Researcher: The target is GTP cyclohydrolase 1, with this sequence: MEKRKPRAAVDQPVRTASCNGYALAEKQPPLQRSRSGEAPSRSWKTAAGGHPLESWKEERTRSEEDNEMNLPGLAAAYTTILSALGEDPQRQGLLKTPWRAATAMQYFTKGYQETITDVLNDAIFDEDHDEMVIVKDIDMFSMCEHHLVPFIGKVHIGYLPNKQVLGLSKLARIVEIYSRRLQVQERLTKQIAVAITEALQPAGVGVVIEATHMCMVMRGVQKMNSKTVTSTMLGVFVKKLIRS

The starting minibinder is: GDEDEEEFLDKLLKLLKKLKDEDVSDDEFKDKAIDFLQKNKKKMKGSLAIIMLQIFIAVMLGDKDKIIEHVEEMKQ

Backbone model:
């Protein structure tokens, strides 16, 4: 099946084949300035030429209004799934299951409702120290796009600051935003590393994810306690990655 | 510069081999290695900070033997 994401560019014409949920231009509710008066990082404009770099500023593809509008149809789809699996959707134990499953799926994928920019406002601090920052054991809960079954584990982040650091809770929020999407573990690892790189312009960043994939465990392909491990390292020293 | 890097790596390798000989759990091995990085971050120049990041990644990725092998390779 097609694995390409649709292009979600701001400049793309709005498609209105039906009442859609791609409401562009959330005005700027996240524009809360810090009382420190610190200006936004300027490396954005220098590195990217100021325009095509939108990887971490991508627009939301879903809103709470979309959730409300789509929930009945999503619940109906879950009713269809129950019937196709050979169950009776009218038995008492399943009467509310389509609603609960639809609501839960919207929650598990709520990262489509957020952007990194919304999370990072007022959270970047200037620091004169260049000591490495390590945050380990960040809980991660995601959904594998291959089977729509969870993979769960831990994310570990280390970065070398270049005058800017991010609060620990905001690192966890970056992880949550990307994790709460349909994912592949390798892509999730890279997205987190890229987001930190673009937000803080560190001298280097390393991200490691270790996770158990329930789709493999439940099929007997992977032991319950084994982990799949992925890593991404970005920075001026990337050329030495070959040695590891 | 280079003496500081060599001293750091020698001390780290001594710690890691001791922990392996004591047969500590993988979790304890990783915790102690990370603690060593944190305690020594102020003694190091910028180039050694890159080495520390590489060690952080290796510690989180590997088992005891692979981590030790990686640190030995960095010393050469």
């Amino acid at each position: 099946m097609e694995k390409r994401k649709p292009r979600a560019a701001v400049d793309q014409p709005v498609r209105t084949a039906s009442c859609n949920g791609y409401a562009l231009a959330e005005k700027q509710p996240p524009l809360q300035r810090s009382r420190s008066g610190e200006a936004p990082s300027r490396s954005w404009k220098t590195a990217a030429g100021g325009h095509p770099l939108e990887s971490w500023k991508e627009e939301r593809t879903r809103s709470e209004e979309d959730n409300e509008m789509n929930l009945p149809g999503l619940a109906a789809a879950y009713t269809t799934i129950l019937s196709a699996l050979g169950e009776d959707p009218q038995r008492q134990g399943l009467l509310k299951t389509p609603w609960r499953a639809a609501t839960a799926m919207q929650y598990f994928t709520k990262g489509y409702q957020e952007t990194i920019t919304d999370v990072l406002n007022d959270a970047i601090f200037d620091e004169d120290h260049d000591e490495m920052v390590i945050v380990k054991d960040i809980d991660m809960f995601s959904m594998c796009e291959h089977h729509l079954v969870p993979f769960i584990g831990k994310v570990h982040i280390g970065y070398l600051p270049n005058k800017q650091v991010l609060g620990l809770s905001k690192l966890a929020r970056i992880v949550e935003i990307y994790s709460r999407r349909l994912q592949v573990q390798e892509r999730l690892t890279k997205q987190i590393a890229v987001a930190i790189t673009e937000a803080l312009q560190p001298a280097g960043v390393g991200v490691v994810i270790e996770a158990t994939h329930m789709c493999m465990v439940m099929r007997g392909v992977q032991k319950m306690n084994s982990k799949t491990v992925t890593s991404t390292m970005l920075g001026v020293f990337v050329k030495k990655l070959i040695r590891s | 510069g280079d003496e500081d890097e060599e001293e750091f790596l020698d001390k780290l390798l001594k710690l890691l081999k001791k922990l392996k000989d004591e047969d500590v759990s993988d979790d304890e091995f990783k915790d102690k290695a990370i603690d060593f990085l944190q305690k020594n971050k102020k003694k190091m120049k910028g180039s050694l900070a890159i080495i520390m990041l590489q060690i952080f990644i290796a510690v989180m990725l590997g088992d005891k033997d692979k981590i030790i092998e990686h640190v030995e390779e960095m010393k050469q």

Modeller: Every structure and outcome here comes from computation, with no affinity measured.

Researcher: Binder Ile50, in helix 3, rests against target Phe237. What does I50E do?

Modeller: Predicted binding is stronger, so this mutant becomes the parent sequence. Glu50 still lies against Phe237, but the binder shifts, bringing its Gln38 onto target Ile134 and its Met44 onto target Asp130 and Leu160, while some other contacts lapse. Glutamate has no evident charge partner, so the gain may come from the altered pose.

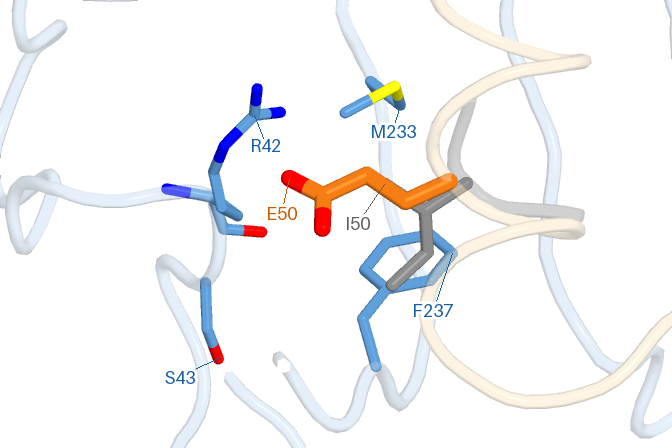
I50E near target Met233 and Phe237, with the old binder laid onto the new pose, the old side chain gray, the new one orange and target residues blue. Here and below, any dashes link polar atoms that lie close in one sampled model; a bond that most other predictions lack is treated as absent in the text.

Researcher: Gln38, in the binder's helix 2, now touches target Ile134. How does Q38F fare?

Modeller: Predicted affinity decreases sharply, and the parent sequence stays. Phe38 still meets Ile134, but the binder moves, and its Ile34 leaves that residue for target Lys136. Binder Leu37 and Met44 also lose contacts. Phenylalanine beside isoleucine looks favorable in isolation, but the rigid ring may disturb how the whole helix sits.

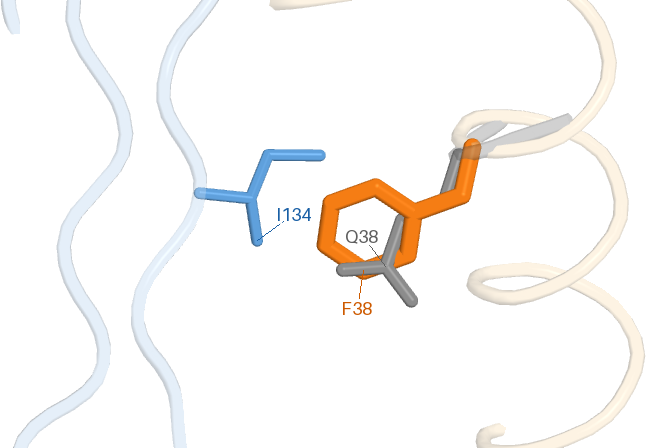
Q38F beside target Ile134, with the old binder laid onto the new pose.

Researcher: What about I34V/L61K? Binder Ile34 in helix 2 contacts target Ile134, and binder Leu61 in helix 3 contacts target Val229.

Modeller: The pair is expected to enhance affinity, and both changes are carried forward. In a shifted pose, Val34 lies against target Lys136, while Lys61 spans target Val208, Val229 and Ser231. Binder Lys30 also gains a salt bridge to target Glu210. Lysine's long hydrocarbon stem can cover valines while leaving its charge exposed, which may help, though neither change can be credited alone.

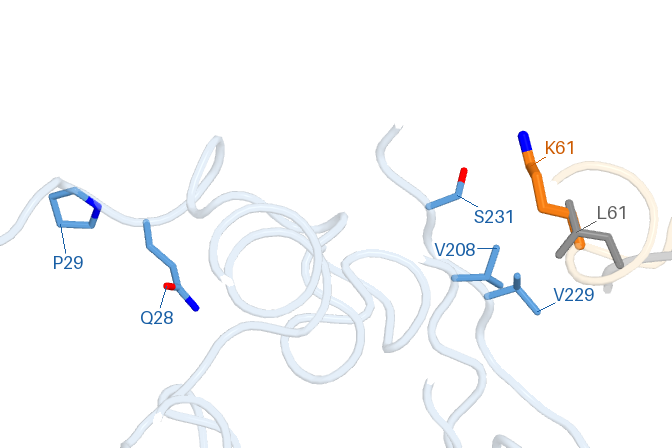
L61K with target Val208, Val229 and Ser231.

Researcher: Ile57, in the binder's helix 3, sits on target Gly206, Val208 and Met233. Does I57M make a difference?

Modeller: Predicted affinity is essentially unchanged, so the parent sequence keeps isoleucine. Met57 touches the same residues. This patch apparently accepts either a branched or a flexible hydrophobic side chain, with no benefit from extra reach.

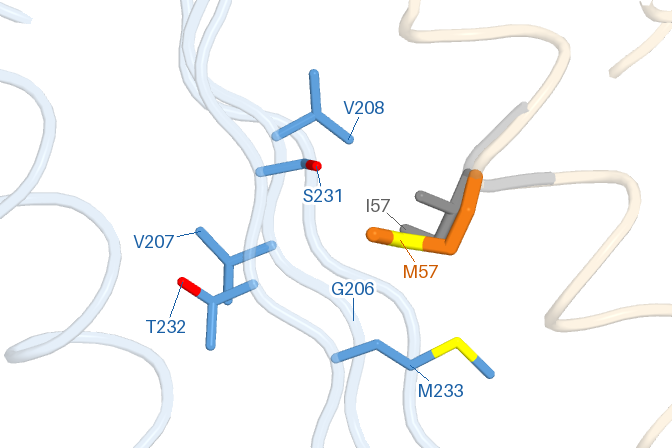
I57M with target Gly206, Val208 and Met233.

Researcher: And L53M? Binder Leu53, also in helix 3, is surrounded by target Met132, Gly158, Leu160, Gly204, Val205, Met233 and Phe237.

Modeller: Here predicted binding is weaker, and leucine stays. Met53 reaches target Tyr159 and Gly206 but gives up Leu160 and Gly204. The pose shifts, and binder Lys61 leaves target Val208. Because the target's glycines lack side chains, they probably leave a hollow in the sheet, which branched leucine may fill better than a long, unbranched chain.

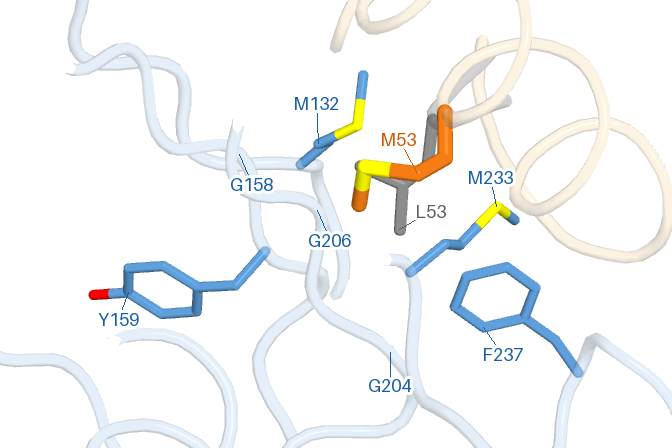
L53M among target Met132, Gly158, Tyr159, Gly206 and Met233.

Researcher: Consider Q38W/E50L/L53H/H70M. On the binder, Gln38 touches target Ile134, Glu50 touches target Phe237, Leu53 fills that hollow, and His70 in helix 4 has no stable contact.

Modeller: This combination is expected to reduce affinity greatly and is dropped. The prediction settles on no reliable arrangement, so new contacts cannot be described. A polar histidine in the hydrophobic hollow is a plausible cause, as is another large ring at position 38, but their effects cannot be separated.

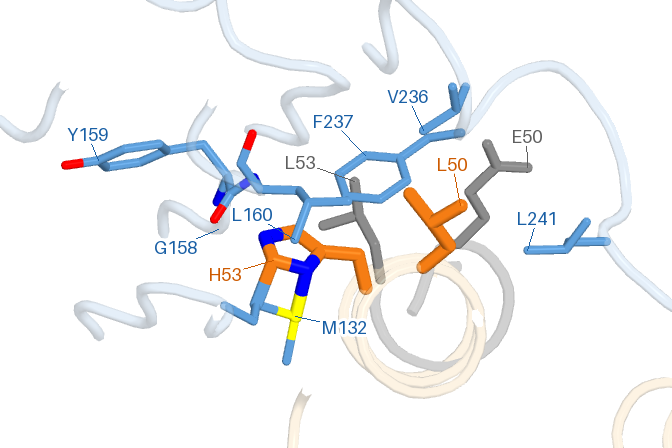
L53H and E50L near target Met132, Gly158, Leu160 and Phe237.

Researcher: V34I/E50I restores two starting residues. Binder Val34 currently touches target Lys136, and binder Glu50 touches target Phe237. What happens?

Modeller: Predicted affinity decreases, so Val34 and Glu50 remain. Ile34 returns to target Ile134, and Ile50 stays on Phe237. The binder shifts, gaining a salt bridge from its Lys41 to target Glu131 and a hydrogen bond from its Lys61 to target Ser231, but losing the one between its Lys30 and target Glu210. The result agrees with the earlier gains and suggests that extra hydrophobic bulk at these positions does not help.

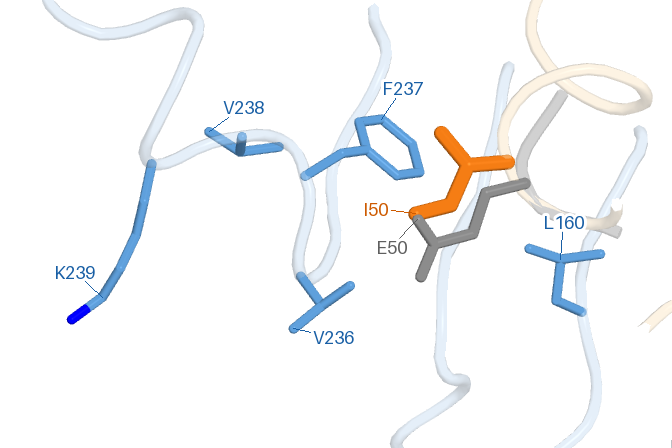
E50I near target Leu160, Val236 and Phe237.

Researcher: How about D31S/L53I? Asp31, in the binder's helix 2, forms a salt bridge with target Lys136 but lies near the like-charged target Asp137. Binder Leu53 occupies the hollow.

Modeller: Predicted binding is about as strong as before, and neither change is kept. Ser31 makes no lasting contact, while Ile53 holds on to target Leu160, Gly204, Val205 and Met233. As the pose shifts, binder Lys30 loses its salt bridge and binder Lys41 gains one with target Glu131. Removing an attraction and a repulsion together may roughly cancel, and isoleucine seems a tolerable branched substitute, although the two changes could mask each other.

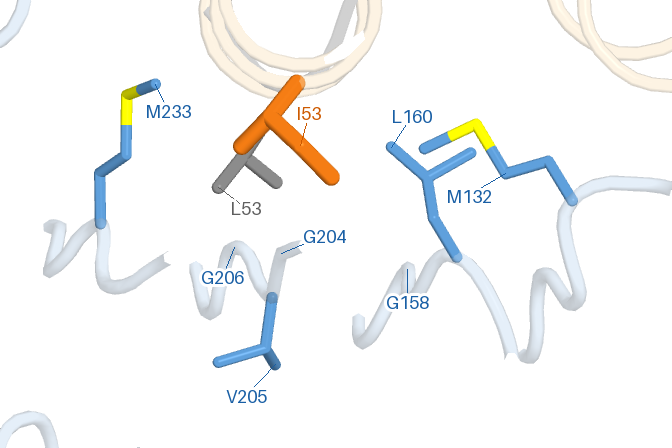
L53I with target Leu160, Gly204, Val205 and Met233, the old binder laid onto the new pose.

Researcher: Binder Lys30 in helix 2 pairs with target Glu210, and binder Met60 in helix 3 lies across target Lys136, His156 and Val208. What does K30S/M60S do?

Modeller: Predicted binding is far weaker, with no dependable pose, so the parent sequence stands. Serine is too short to replace either the charged reach of lysine or the nonpolar surface of methionine. The previous mutant loses the Lys30 salt bridge at no net cost, which hints that Met60 matters more, but that is only an inference.

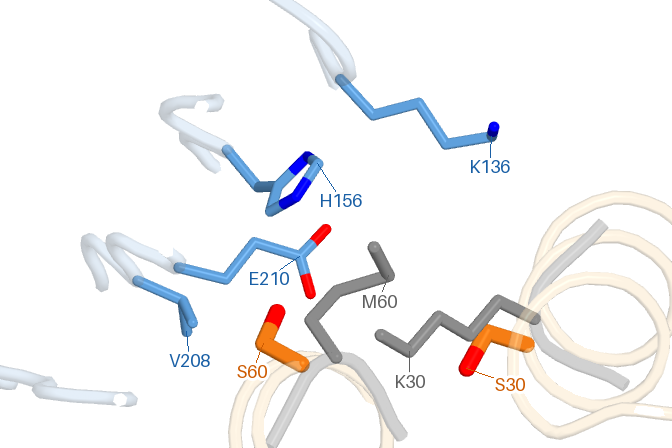
M60S and K30S near target Lys136, His156, Val208 and Glu210, with the mutant laid onto the earlier design's pose.

Researcher: Take K11E/L37F/A49G/I57V. Binder Lys11 in helix 1 has no regular target contact, and Leu37 in helix 2 touches target Ile134. In helix 3, Ala49 grazes target Met132 and Leu160, and Ile57 covers target Gly206, Val208 and Met233.

Modeller: Predicted affinity increases, and all four changes enter the parent sequence. Phe37, Gly49 and Val57 keep their predecessors' partners, and Glu11 stays out of the interface. The binder's loop gains contacts: Met44 nestles against target Met132 and forms a backbone-to-backbone hydrogen bond with it, while Lys45 meets target Asp130. Smaller side chains in helix 3 may let that loop approach, or the Phe37 ring may improve packing, but no change is isolated.

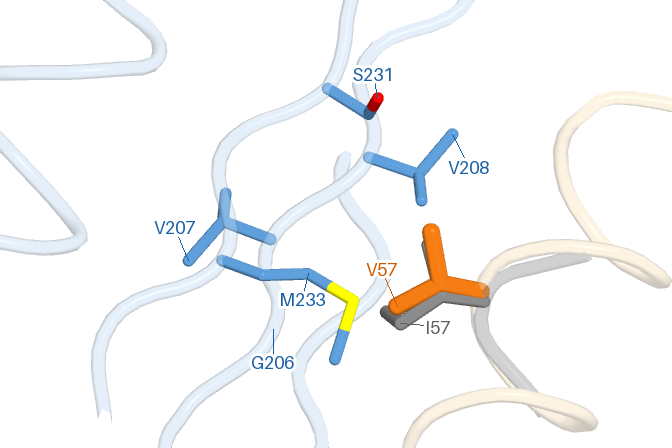
I57V with target Gly206, Val208 and Met233.

Researcher: What of E6A/L48F/E50D/L53P? Binder Glu6 in helix 1 only brushes target Ser244, and Leu48 in helix 3 has no stable partner. Binder Glu50 lies on target Leu160 and Phe237, and Leu53 is in the hollow.

Modeller: A large drop in affinity is predicted, and the mutant is discarded. Pro53 retains only target Leu160, Asp50 just grazes target Ile242, and Ala6 and Phe48 make no consistent contact. The pose shifts, breaking the backbone bond at binder Met44 and a hydrogen bond from binder Gln54 to the backbone of target Val238. Proline is the leading suspect, since it tends to distort helices and leaves much of the hollow empty.

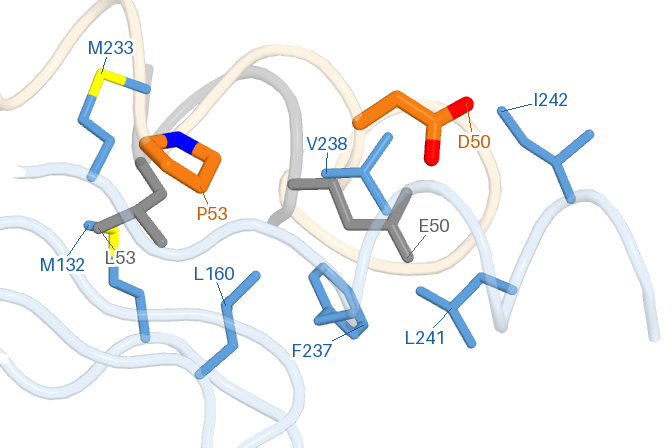
L53P and E50D near target Met132, Leu160, Phe237 and Ile242.

Researcher: And L53N/K61M? Besides Leu53 in the hollow, this replaces binder Lys61, which spans target Val208, Val229 and Ser231.

Modeller: These changes are expected to reduce affinity, so neither is adopted. Asn53 hydrogen-bonds to the backbone of target Gly158 and touches Met132 and Phe237, but loses Leu160, Gly204, Val205 and Met233. Met61 keeps the lysine's partners and adds target Thr230, while binder Gln54 loses its hydrogen bond. The new polar bond probably cannot repay the lost hydrophobic packing, though Met61 may also contribute.

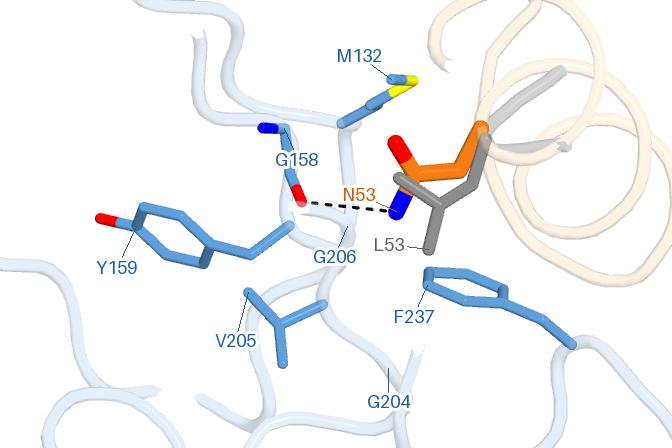
L53N with target Met132, Gly158 and Phe237.

Researcher: In E5K/K45S/S47Y/L48M, binder Lys45 in the loop touches target Asp130. The binder's Glu5 in helix 1 and its Ser47 and Leu48 in helix 3 have no steady partners. How does it compare?

Modeller: Predicted binding is weaker, and the parent sequence is retained. Tyr47 reaches target Val238 and Leu241, Ser45 still touches Asp130, and Lys5 and Met48 stay clear of the target. Binder Gln54 again loses its bond to Val238. The tyrosine may disturb that target loop, or removing a positive charge near Asp130 may be costly.

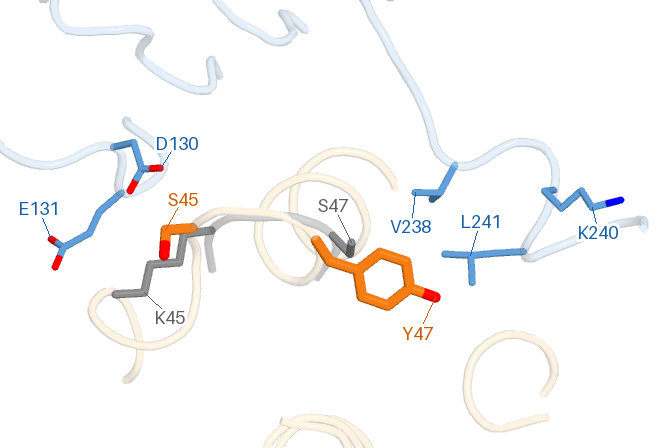
S47Y and K45S near target Asp130, Val238 and Leu241.

Researcher: Binder Gly49 makes only glancing contact with target Met132 and Leu160. What does G49E give?

Modeller: Affinity is predicted to decrease, so glycine stays. Glu49 leans on Leu160, but binder Met44 loses its packing and backbone bond with target Met132, and binder Lys45 leaves target Asp130. The larger, acidic side chain probably crowds the loop or repels that aspartate. This fits the idea that a small residue here makes room for the loop.

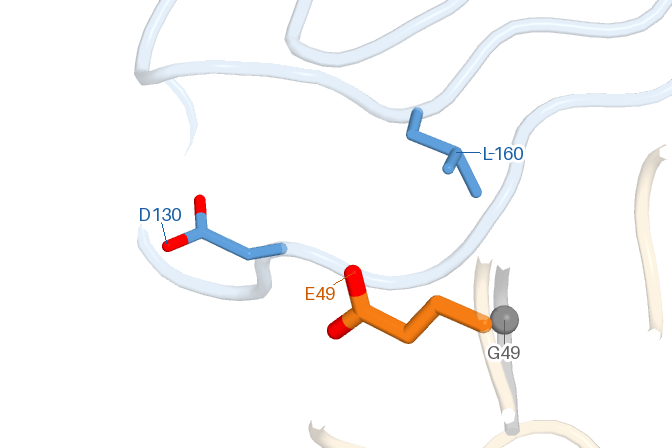
G49E with target Asp130 and Leu160.

Researcher: Does E7K/I51L matter? Binder Glu7 in helix 1 has no persistent contact, and binder Ile51 in helix 3 touches target Lys240.

Modeller: Predicted affinity hardly moves, and the changes are not kept. Lys7 stays away from the target, while Leu51 adds target Val238 and Leu241 to its Lys240 contact. Extra contact with this loop seems to bring little.

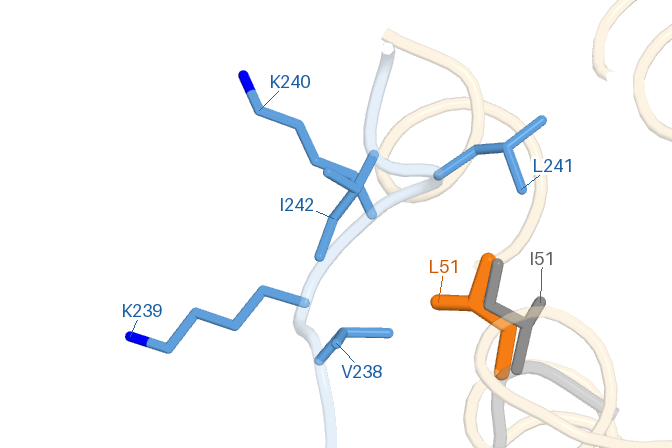
I51L with target Val238, Lys240 and Leu241.

Researcher: Asp2, in the binder's helix 1, makes no lasting contact with the target. What about D2S?

Modeller: Predicted binding stays about the same, as does the parent sequence. Ser2 finds no partner either, so the charge here probably has little bearing on the interface.

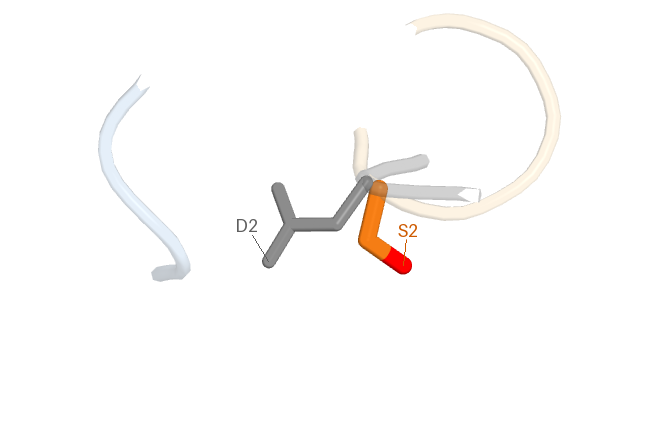
D2S, with no target residue near enough to be drawn.

Researcher: How does M60Y/Q76G fare? Binder Met60 covers target Lys136, His156 and Val208, and the binder's terminal Gln76 skims target Leu241.

Modeller: Predicted affinity decreases, and the mutant is set aside. Tyr60 keeps the same partners, but neighboring binder Lys61 loses target Val208. Gly76 has no steady contact, and binder Met74 now touches Leu241. A rigid ring may fit less well than flexible methionine, although the terminal change could share the blame.

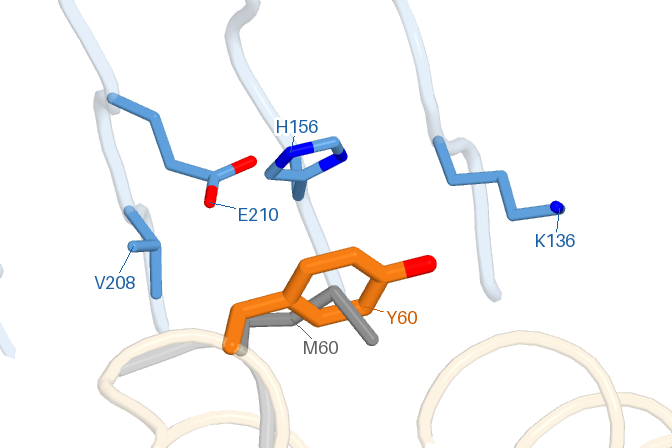
M60Y with target Lys136, His156, Val208 and Glu210.

Researcher: Which design is best overall?

Modeller: It carries K11E/I34V/L37F/A49G/I50E/I57V/L61K. Its predicted binding is far stronger than the starting design's, and its interface is modelled with confidence.

Its sequence is: GDEDEEEFLDELLKLLKKLKDEDVSDDEFKDKAVDFFQKNKKKMKGSLGEIMLQIFVAVMKGDKDKIIEHVEEMKQ

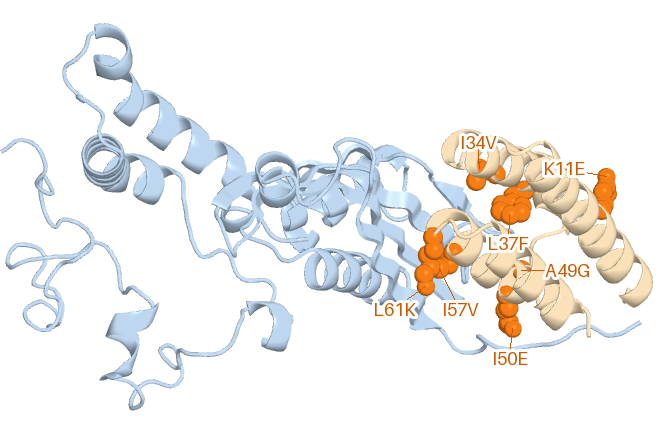
The whole final complex, with the target pale blue, the binder pale orange and side chains that differ from the start shown as orange spheres.

Researcher: So what does this target want from a binder?

Modeller: The predictions favor a helix laid across the target's largely hydrophobic sheet. Binder position 53 suits a branched aliphatic residue, leucine or possibly isoleucine, over target Gly158, Leu160 and Gly204. Binder Phe56, never varied, covers target Ile134 and His156 through Gly158. Position 57 accepts valine, isoleucine or methionine, with flexible methionine favored at 60 and lysine's long stem at 61.

Around that core, the predictions favor Glu50 over isoleucine, and a small residue at 49 that leaves room for binder Met44 to pair with the backbone of target Met132. Binder Gln54 bonds to the backbone of target Val238. Helix 2 contributes Val34, Phe37 and salt bridges from Lys30 and Asp31, though those bridges appear replaceable.

The predictions argue against an aromatic ring at 38, glutamate at 49 and methionine at 53. Less certainly, since they come with other changes, they disfavor polar residues or proline at 53 and serine or tyrosine at 60. Added contacts at the rim bring no predicted gain on their own account when the core or the loop loses its fit.